Scientist: The target is histidinol-phosphatase from Bacilli, and the binder is a nanobody.

Target sequence: MGYYDQHMHTHFSPDSAESFENYLEETDGILVTTEHLDFHDAYNGGVDTVLDYAAYSEKIDTLNAVHDGRIRRGIEVGYTPESHTQIESYLEGKAFDVILLSVHQNGLYDYLQPIIDEMDPKAVMKEYFELCTEAVRQVDGANVFAHFDYGIRRLPVTADDLREFEPELKELLKEILAKEMALELNTRSMYEYKNADLYRYMIGLYLEMGGTRFSLGSDAHSIKKYRYHFNDAIALLREFGVTGLTQFKDRIAYTEPI

Starting nanobody: EVQLAESGGGLVEPGGSLRLSCAASGRTISNYYMGWGRQAPGKQRELVATINVGGYSNYVDSVKGRFTISRDNAKNTVYLQMNSLKPEDTAVYYCNAKEIDDGDFLSSSWGQGTQVTVSS

Predicted complex (target, then binder):
């Protein structure tokens, strides 16, 4: 299989204890990690979550010397309006193969915090999708729009509920298409959070609007989730007649057959 | 269950330094996301510094450049070096440990705290 996991984390991220070495035991193929960048991280009481790029790059160079150069560099950028300038400054002059764009928080709370359960679900959905659209508009150079459903993971949302927000979703997808980004299938969202039906709806909408670029990622934070449910996600894409995944090297897109 | 014991607090003049220690027991901290929080009188406890399993640290803006968190997994201990202390840093300082499982924090434990007082 020429396709690989494009969303995963190591202990360079705060919520993973996993090493590069353990992931390397799982595959002889291309390995990329996408470590967190979340300024003023609400989930951590406002402490910045910043990838130490020098240490990250040095670790990869060392491993590539003995692993035939198959390790690629990635980052998961969490957008907030307040952090836009910090994100631009951080990315300046740093080499990455793939850049994921996410919305994890609104600057006051992370969408996975329990306080979300006390809020009006429709108000949360509206705010979240508006922030997603803003993120895609404001952040240049991102390759993949990650887990579109992050901000609704705590909400009892059905595909019918998403249909009520179709204008907002079309606005988001329009911006994704304009930036030539890939739409991520996030298998943790789909199969651990049981949102596969939401992804079925979103895939259909994306294709209807002329979308062609799909990325596949597990959101693994350990080897337990490396390529988690990839066969199921591929089967879903094939139901829609999708024949390839979009992958990135030096931020340049290429297609791998499925 | 991990148990945390802080030490090294005290009274210090503005501009001074203190080094806090957090000795962990009951569990080894090698797979733990560690941190220091503080609680000033009448305020809620807030994290100020964190250090991940890989040894990489992060800070809130108010302490950047002045505070340094470090860990010594062989001694099962986390440290907070506090330099250029200000009266606003006066608080009870608590060590925090979060056990990680595949992107989730299984537990979050706090110590009993150590008082830091920066005299004005």
């Amino acid at each position: 299989m020429g396709y690989y996991d494009q969303h995963m984390h190591t202990h360079f991220s705060p919520d993973s204890a996993e090493s590069f070495e353990n992931y390397l035991e799982e595959t002889d193929g291309i390995l990329v990690t996408t470590e967190h960048l979340d300024f003023h991280d609400a989930y951590n009481g406002g402490v910045d979550t910043v990838l130490d790029y020098a240490a990250y790059s040095e670790k990869i160079d060392t491993l590539n010397a003995v692993h035939d150069g198959r390790i690629r560099r990635g980052i998961e950028v969490g957008y907030t309006p307040e952090s836009h300038t910090q994100i631009e400054s951080y990315l300046e002059g740093k080499a990455f193969d793939v850049i994921l764009l996410s919305v994890h928080q609104n600057g006051l709370y992370d969408y996975l915090q329990p306080i979300i359960d006390e809020m009006d679900p429709k108000a949360v959905m509206k705010e979240y999708f508006e922030l997603c659209t803003e993120a895609v508009r404001q952040v240049d150079g991102a390759n993949v729009f990650a887990h579109f459903d992050y901000g609704i993971r705590r909400l009892p949302v059905t595909a019918d509920d998403l249909r009520e927000f179709e204008p907002e979703l079309k606005e988001l997808l329009k911006e994704i298409l304009a930036k030539e980004m890939a739409l991520e299938l996030n298998t943790r969202s789909m199969y651990e959070y049981k949102n596969a039906d939401l992804y079925r709806y979103m895939i259909g909408l994306y294709l209807e609007m002329g979308g062609t670029r799909f990325s596949l990622g597990s959101d693994a934070h350990s080897i337990k989730k490396y390529r988690y449910h990839f066969n199921d996600a591929i089967a879903l894409l094939r139901e829609f007649g999708v024949t390839g995944l979009t992958q990135f090297k030096d931020r340049i897109a290429y297609t791998e057959p499925i | 269950e991990v148990q945390l014991a802080e030490s090294g607090g005290g009274l210090v003049e503005p501009g001074g330094s203190l080094r806090l220690s957090c000795a962990a027991s009951g569990r080894t901290i090698s797979n733990y996301y560690m941190g220091w929080g503080r609680q000033a009188p009448g305020k809620q406890r807030e994290l100020v510094a964190t250090i991940n399993v890989g040894g990489y640290s992060n800070y809130v803006d108010s302490v950047k450049g002045r505070f340094t968190i470090s860990r010594d997994n062989a001694k099962n201990t986390v440290y907070l070096q506090m330099n250029s202390l200000k009266p606003e840093d006066t608080a009870v300082y608590y060590c925090n440990a979060k056990e990680i499982d595949d992107g989730d924090f299984l537990s979050s434990s706090w110590g009993q705290g150590t008082q830091v007082t920066v005299s004005s």

Where is the site?

Colleague: Mostly on target loops spanning His11 to Ala17 and Tyr43 to Asp52, beside a charged patch with Arg188, Glu192, Lys224 and Lys225. Numbering is sequential along each chain. All structures and binding outcomes here are computed, not measured.

Scientist: Each round edits the best design so far. Take p.Gly54Ser/p.Ile100Asn. Gly54 in CDR2 makes a backbone hydrogen bond to target His11; Ile100 in CDR3 packs against target Asp15 and Ser16.

Colleague: Predicted binding is sharply reduced. Ser54 loses that bond and Asn100 only grazes target Asp15. Either loss could be responsible.

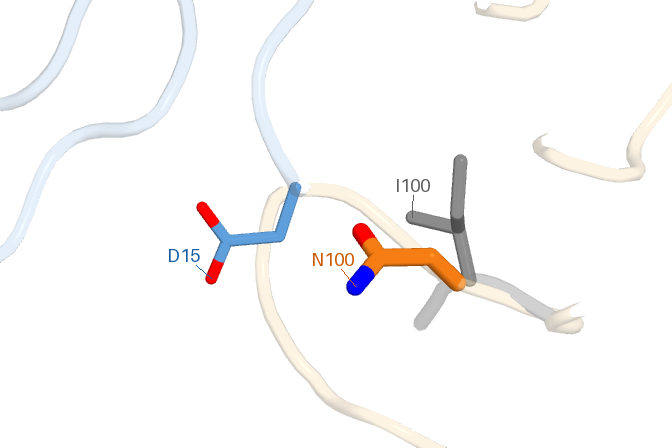
Swap p.Ile100Asn near target Asp15, with the old binder overlaid on the new pose: old side chain gray, new orange, target blue. Only one of the repeated predictions is pictured each time, with dashes for its possible hydrogen bonds; some don't hold up in repeat predictions, and the text doesn't count them.

Scientist: What about p.Ile100Leu alone, at that same contact?

Colleague: It is predicted to weaken binding greatly. Leucine keeps target Asp15 but loses Ser16, and CDR2 loses contacts with target His11 and Phe12. Isoleucine's branching near the backbone may matter.

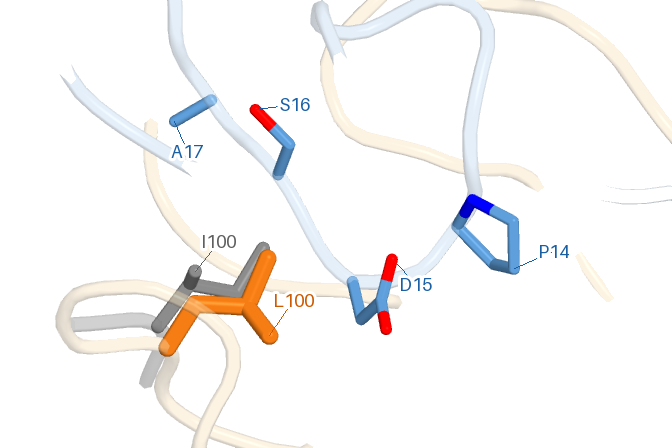
Swap p.Ile100Leu beside target Pro14 to Ala17.

Scientist: And p.Gly54His/p.Tyr56Met? Besides Gly54's backbone bond, this involves CDR2's Tyr56, resting on target Phe12, Asp52 and Ala55.

Colleague: Predicted affinity is much lower. His54 packs on target His11 and bonds to Ala17's backbone, but Met56 retains only target Phe12. A flexible chain may cover this surface less well than a ring.

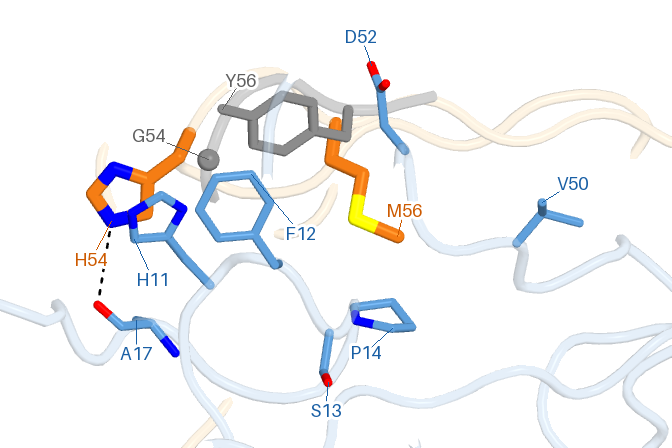
Swaps p.Gly54His/p.Tyr56Met near target His11, Phe12, Ala17 and Asp52.

Scientist: Consider p.Thr50Arg/p.Asp102Met. Thr50 in CDR2 touches target Val47. Asp102 in CDR3 hydrogen-bonds with target Arg188, His221 and Ser222 and forms a salt bridge with Lys225.

Colleague: The pair is expected to hurt badly, and the complex cannot be placed reliably. Methionine cannot replace a carboxylate's bonds, and arginine may crowd the valine, but both are inferences.

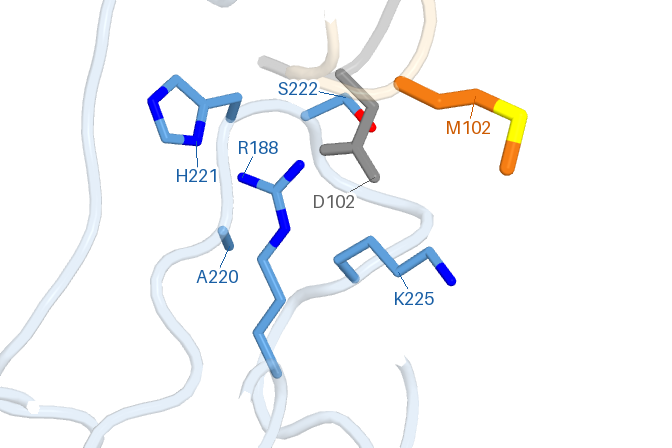
Swap p.Asp102Met with target Arg188, His221, Ser222 and Lys225.

Scientist: How does p.Val53Leu/p.Asp104Gly fare? Val53 in CDR2 contacts target His11 and Ala17. Asp104 in CDR3 pairs with target Arg188, close to the like-charged Glu192.

Colleague: It is predicted to impair binding severely. Leu53 keeps only target Ala17, and Gly54's backbone bond goes. Glycine removes the repulsion but also the salt bridge, possibly a poor trade.

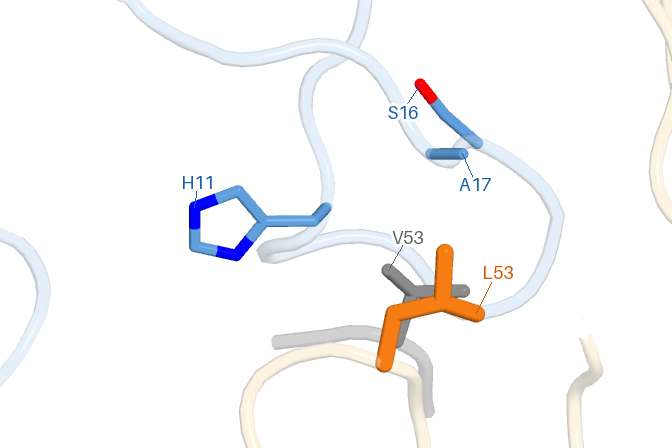
Swap p.Val53Leu near target His11, Ser16 and Ala17.

Scientist: Back to Ile100, on target Asp15 and Ser16: p.Ile100Met?

Colleague: Predicted binding falls steeply. Like leucine, methionine loses target Ser16 and disturbs CDR2's contacts. Shape seems to count here beyond hydrophobicity.

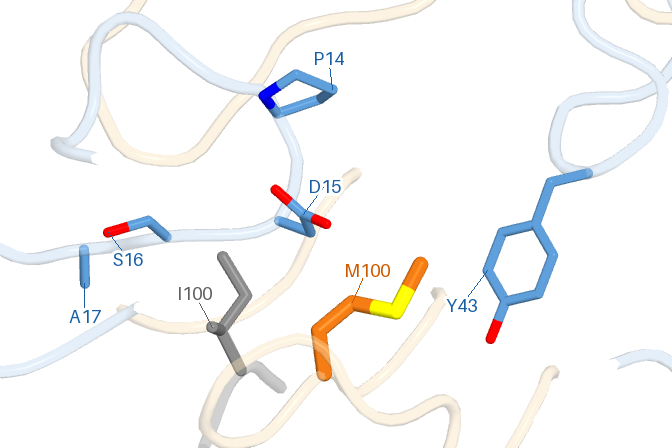
Swap p.Ile100Met with target Pro14 to Ala17 and Tyr43.

Scientist: Then p.Tyr33Trp/p.Asp101Phe. Tyr33 in CDR1 packs on target Pro14 and Asn44, hydrogen-bonding to the latter. Asp101 in CDR3 forms a salt bridge with target Lys224.

Colleague: These swaps are predicted to weaken binding substantially. Trp33 retains only packing on target Asn44, and Phe101 merely brushes Lys224. The lost charge pairing plausibly contributes.

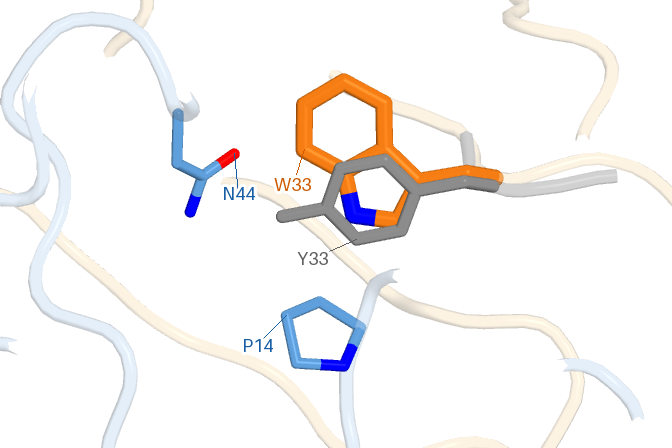
Swap p.Tyr33Trp beside target Pro14 and Asn44.

Scientist: What does p.Tyr56Trp do where tyrosine covers target Phe12, Asp52 and Ala55?

Colleague: Predicted affinity is lower. Tryptophan keeps those partners, but CDR2 loses hydrogen bonds to the target's His11 and Phe12 backbone. The larger ring may nudge the loop.

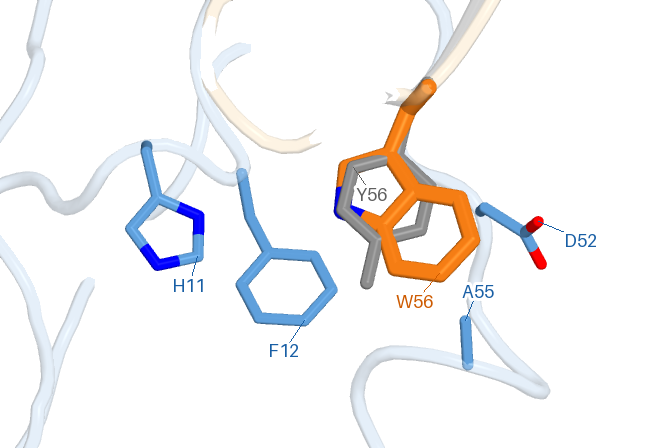
Swap p.Tyr56Trp with target His11, Phe12, Asp52 and Ala55.

Scientist: And p.Gly54Ala/p.Phe105Tyr? Gly54 bonds to target His11, while Phe105 in CDR3 lies against target Asp15 and Tyr43.

Colleague: Predicted binding is essentially unchanged, so the starting design stays. Ala54 trades the bond for packing on target His11, and Tyr105 keeps phenylalanine's partners. Binder Asn52 loses its bond to target Phe12 here too, so that loss alone probably doesn't explain the earlier declines.

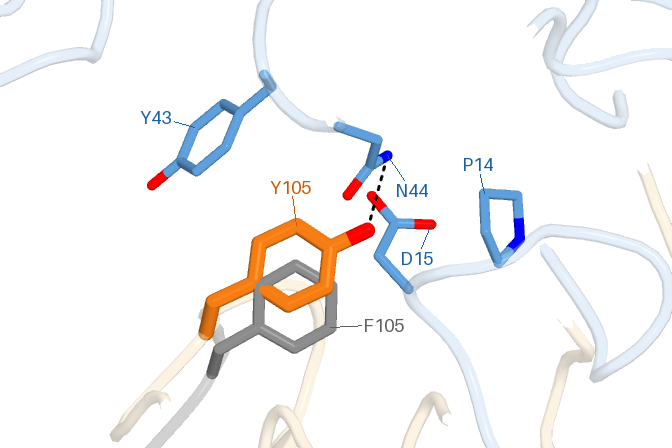
Swap p.Phe105Tyr among target Pro14, Asp15, Tyr43 and Asn44.

Scientist: Suppose both tyrosines change, in p.Tyr33Trp/p.Tyr56Phe: one on target Pro14 and Asn44, the other on Phe12, Asp52 and Ala55.

Colleague: That is expected to hurt. Trp33 keeps the packing without the hydrogen bond, Phe56 loses target Ala55, and CDR2 loses contacts with target His11. Tyrosine's hydroxyl may give position 56 useful reach.

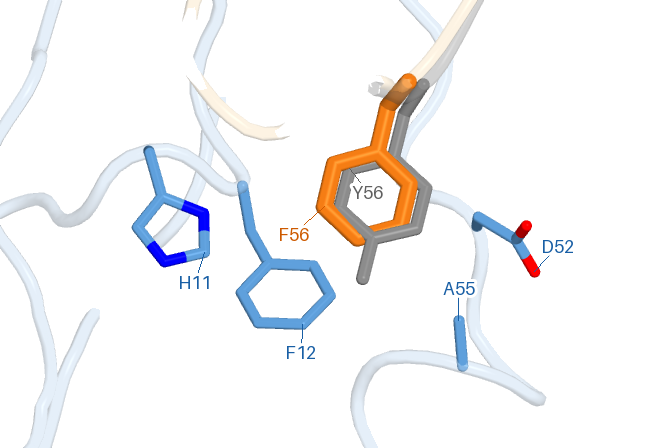
Swap p.Tyr56Phe with target His11, Phe12, Asp52 and Ala55.

Scientist: What of p.Tyr33Ile/p.Asn58Ala? Along with Tyr33's contacts, this involves CDR2's Asn58, which packs on target Asp48 and Thr49 and bonds to Val50's backbone.

Colleague: Predicted binding is greatly reduced. Ile33 only skims target Pro14 and Asp15, and Ala58 touches target Val47 instead. Alanine cannot supply the amide's bond, though either swap could be costly.

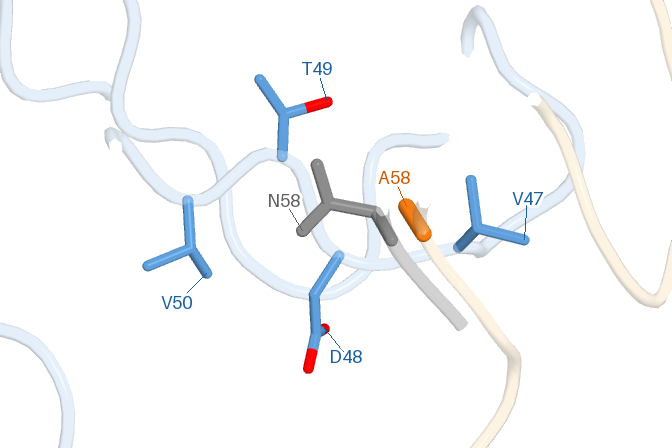
Swap p.Asn58Ala beside target Val47 to Val50.

Scientist: Take p.Tyr59His/p.Asp104His. Tyr59 in CDR2 grazes target Val47 and Asp48; Asp104 sits by target Arg188 and Glu192.

Colleague: The pair is predicted to improve binding and becomes the best design so far. His59 makes no lasting contact, while His104 hydrogen-bonds to both target Arg188 and Glu192. Histidine can donate and accept, probably suiting these opposite charges, though neither swap is isolated.

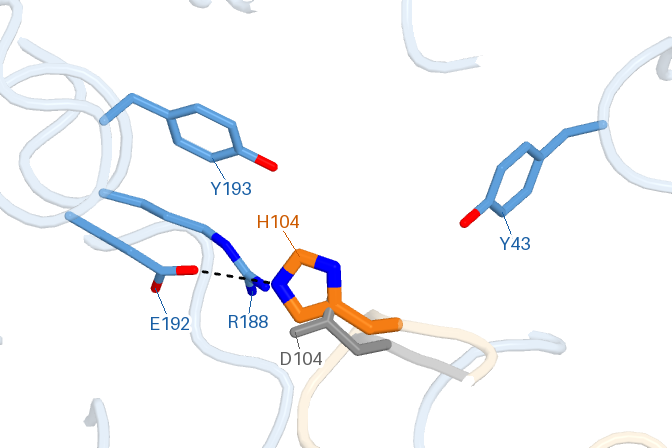
Swap p.Asp104His with target Tyr43, Arg188, Glu192 and Tyr193.

Scientist: On that design, p.Gly103Phe? This CDR3 glycine bonds backbone to backbone with target Asp15.

Colleague: Predicted affinity is far lower, and no trustworthy pose emerges. The loop may lack room for a ring, or need glycine's flexibility.

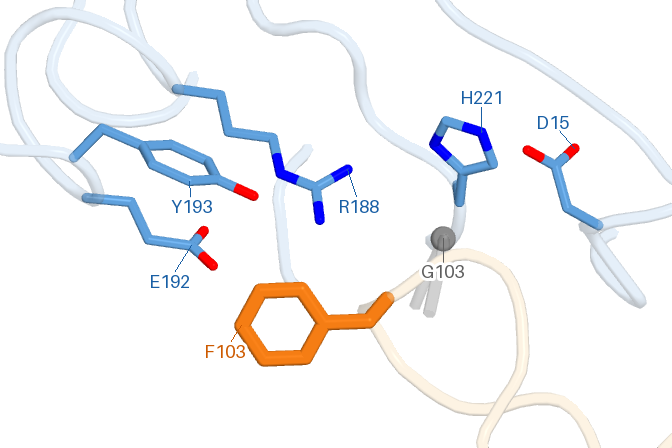
Swap p.Gly103Phe with target Asp15, Arg188, Glu192, Tyr193 and His221.

Scientist: And p.Asn31Asp/p.Phe105Ser? Asn31 in CDR1 brushes target Ala17; Phe105 now covers target Pro14, Asp15 and Tyr43.

Colleague: They are predicted to impair binding heavily. Neither new residue holds a steady contact. Serine is probably too small to replace the ring's packing.

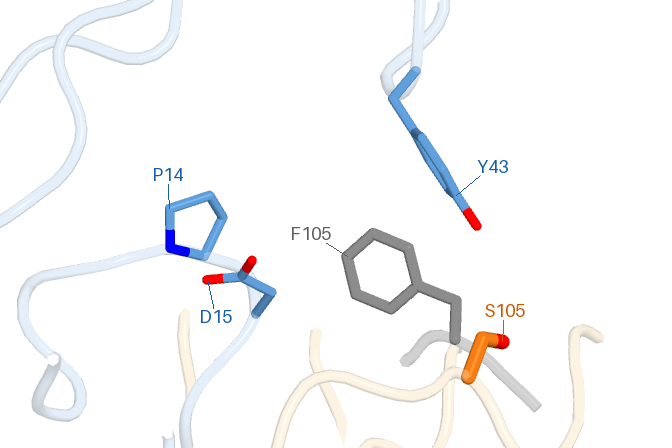
Swap p.Phe105Ser near target Pro14, Asp15 and Tyr43.

Scientist: How about p.Tyr56Trp/p.Phe105Ile? Tyr56 currently rests on target Phe12 and Ala55, and Phe105 on that same patch around target Tyr43.

Colleague: This is expected to hurt considerably. Trp56 adds target Asp52, but Ile105 scarcely reaches Tyr43, and binder Lys98 and Ile100 lose contacts. Position 105 seems to prefer a flat ring, although Trp56 is also unfavorable alone.

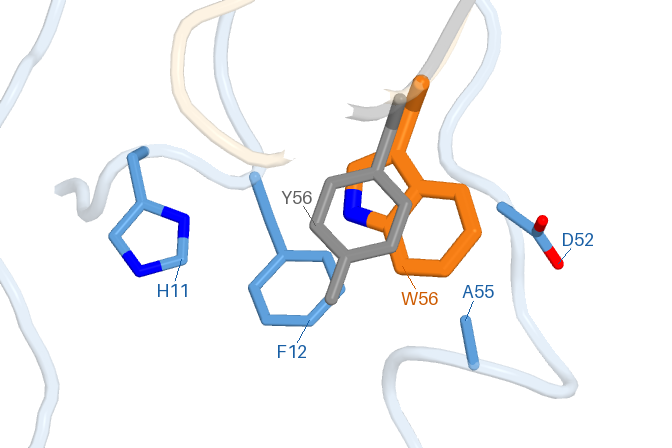
Swap p.Tyr56Trp with target His11, Phe12, Asp52 and Ala55.

Scientist: What happens with p.Tyr33Leu, where tyrosine meets target Pro14 and Asn44?

Colleague: It is predicted to strengthen binding and is carried forward. Leucine packs on target Pro14, giving up Asn44, while binder Asn58 regains target Thr49. The contacts don't fully explain the gain. Leucine may fit the proline better than tryptophan or isoleucine, though those came with other swaps.

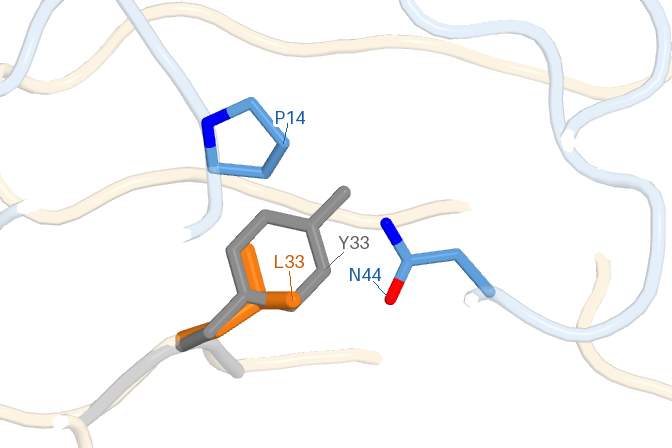
Swap p.Tyr33Leu beside target Pro14 and Asn44.

Scientist: And p.Asn52Thr/p.Val53Ala in CDR2? Asn52 bonds to the target's His11 and Phe12 backbone; Val53 packs on target His11 and Ala17.

Colleague: Predicted binding is improved, and both swaps stay. Thr52 keeps the bond to target His11 and adds packing on Ser13 and Pro14. Ala53 and binder Asn31 both pack on target Ala17. Together, the smaller residues may let the loops settle closer.

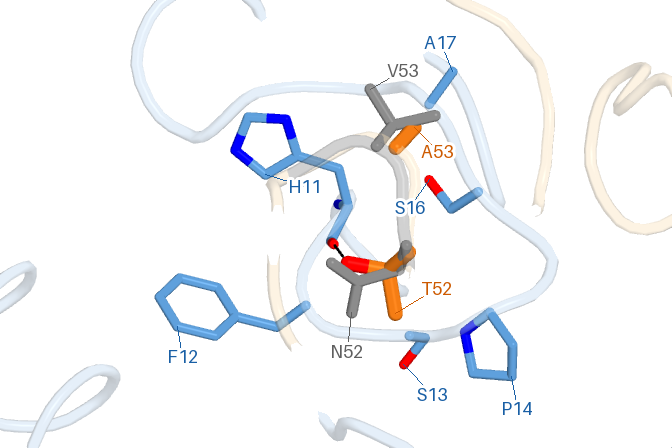
Swaps p.Asn52Thr/p.Val53Ala along target His11 to Pro14, Ser16 and Ala17.

Scientist: Which design is best overall?

Colleague: The one carrying p.Tyr33Leu/p.Asn52Thr/p.Val53Ala/p.Tyr59His/p.Asp104His. Its predicted affinity is far higher than the start's, and its interface is confidently modelled.

Final sequence: EVQLAESGGGLVEPGGSLRLSCAASGRTISNYLMGWGRQAPGKQRELVATITAGGYSNHVDSVKGRFTISRDNAKNTVYLQMNSLKPEDTAVYYCNAKEIDDGHFLSSSWGQGTQVTVSS

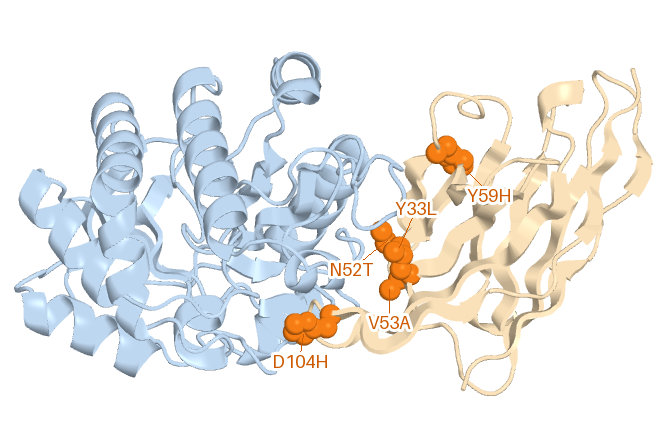
The final complex, target pale blue and binder pale orange, with changed side chains as orange spheres.

Scientist: So what does this target want?

Colleague: Against its His11 to Ala17 loop, the predictions favor leucine at binder position 33, compact residues at 52 to 54, tyrosine at 56, isoleucine at 100, glycine at 103 and an aromatic ring at 105. Binder Asn58 supplies an amide for the target's Val50 backbone. At the charged patch, they favor aspartates at 101 and 102 facing the target's lysines, and histidine at 104 between target Arg188 and Glu192. Much of this rests on paired swaps, but the predictions argue against bulk at 103, tryptophan at 56, reshaping 100, shrinking 105 and replacing those aspartates with hydrophobic residues.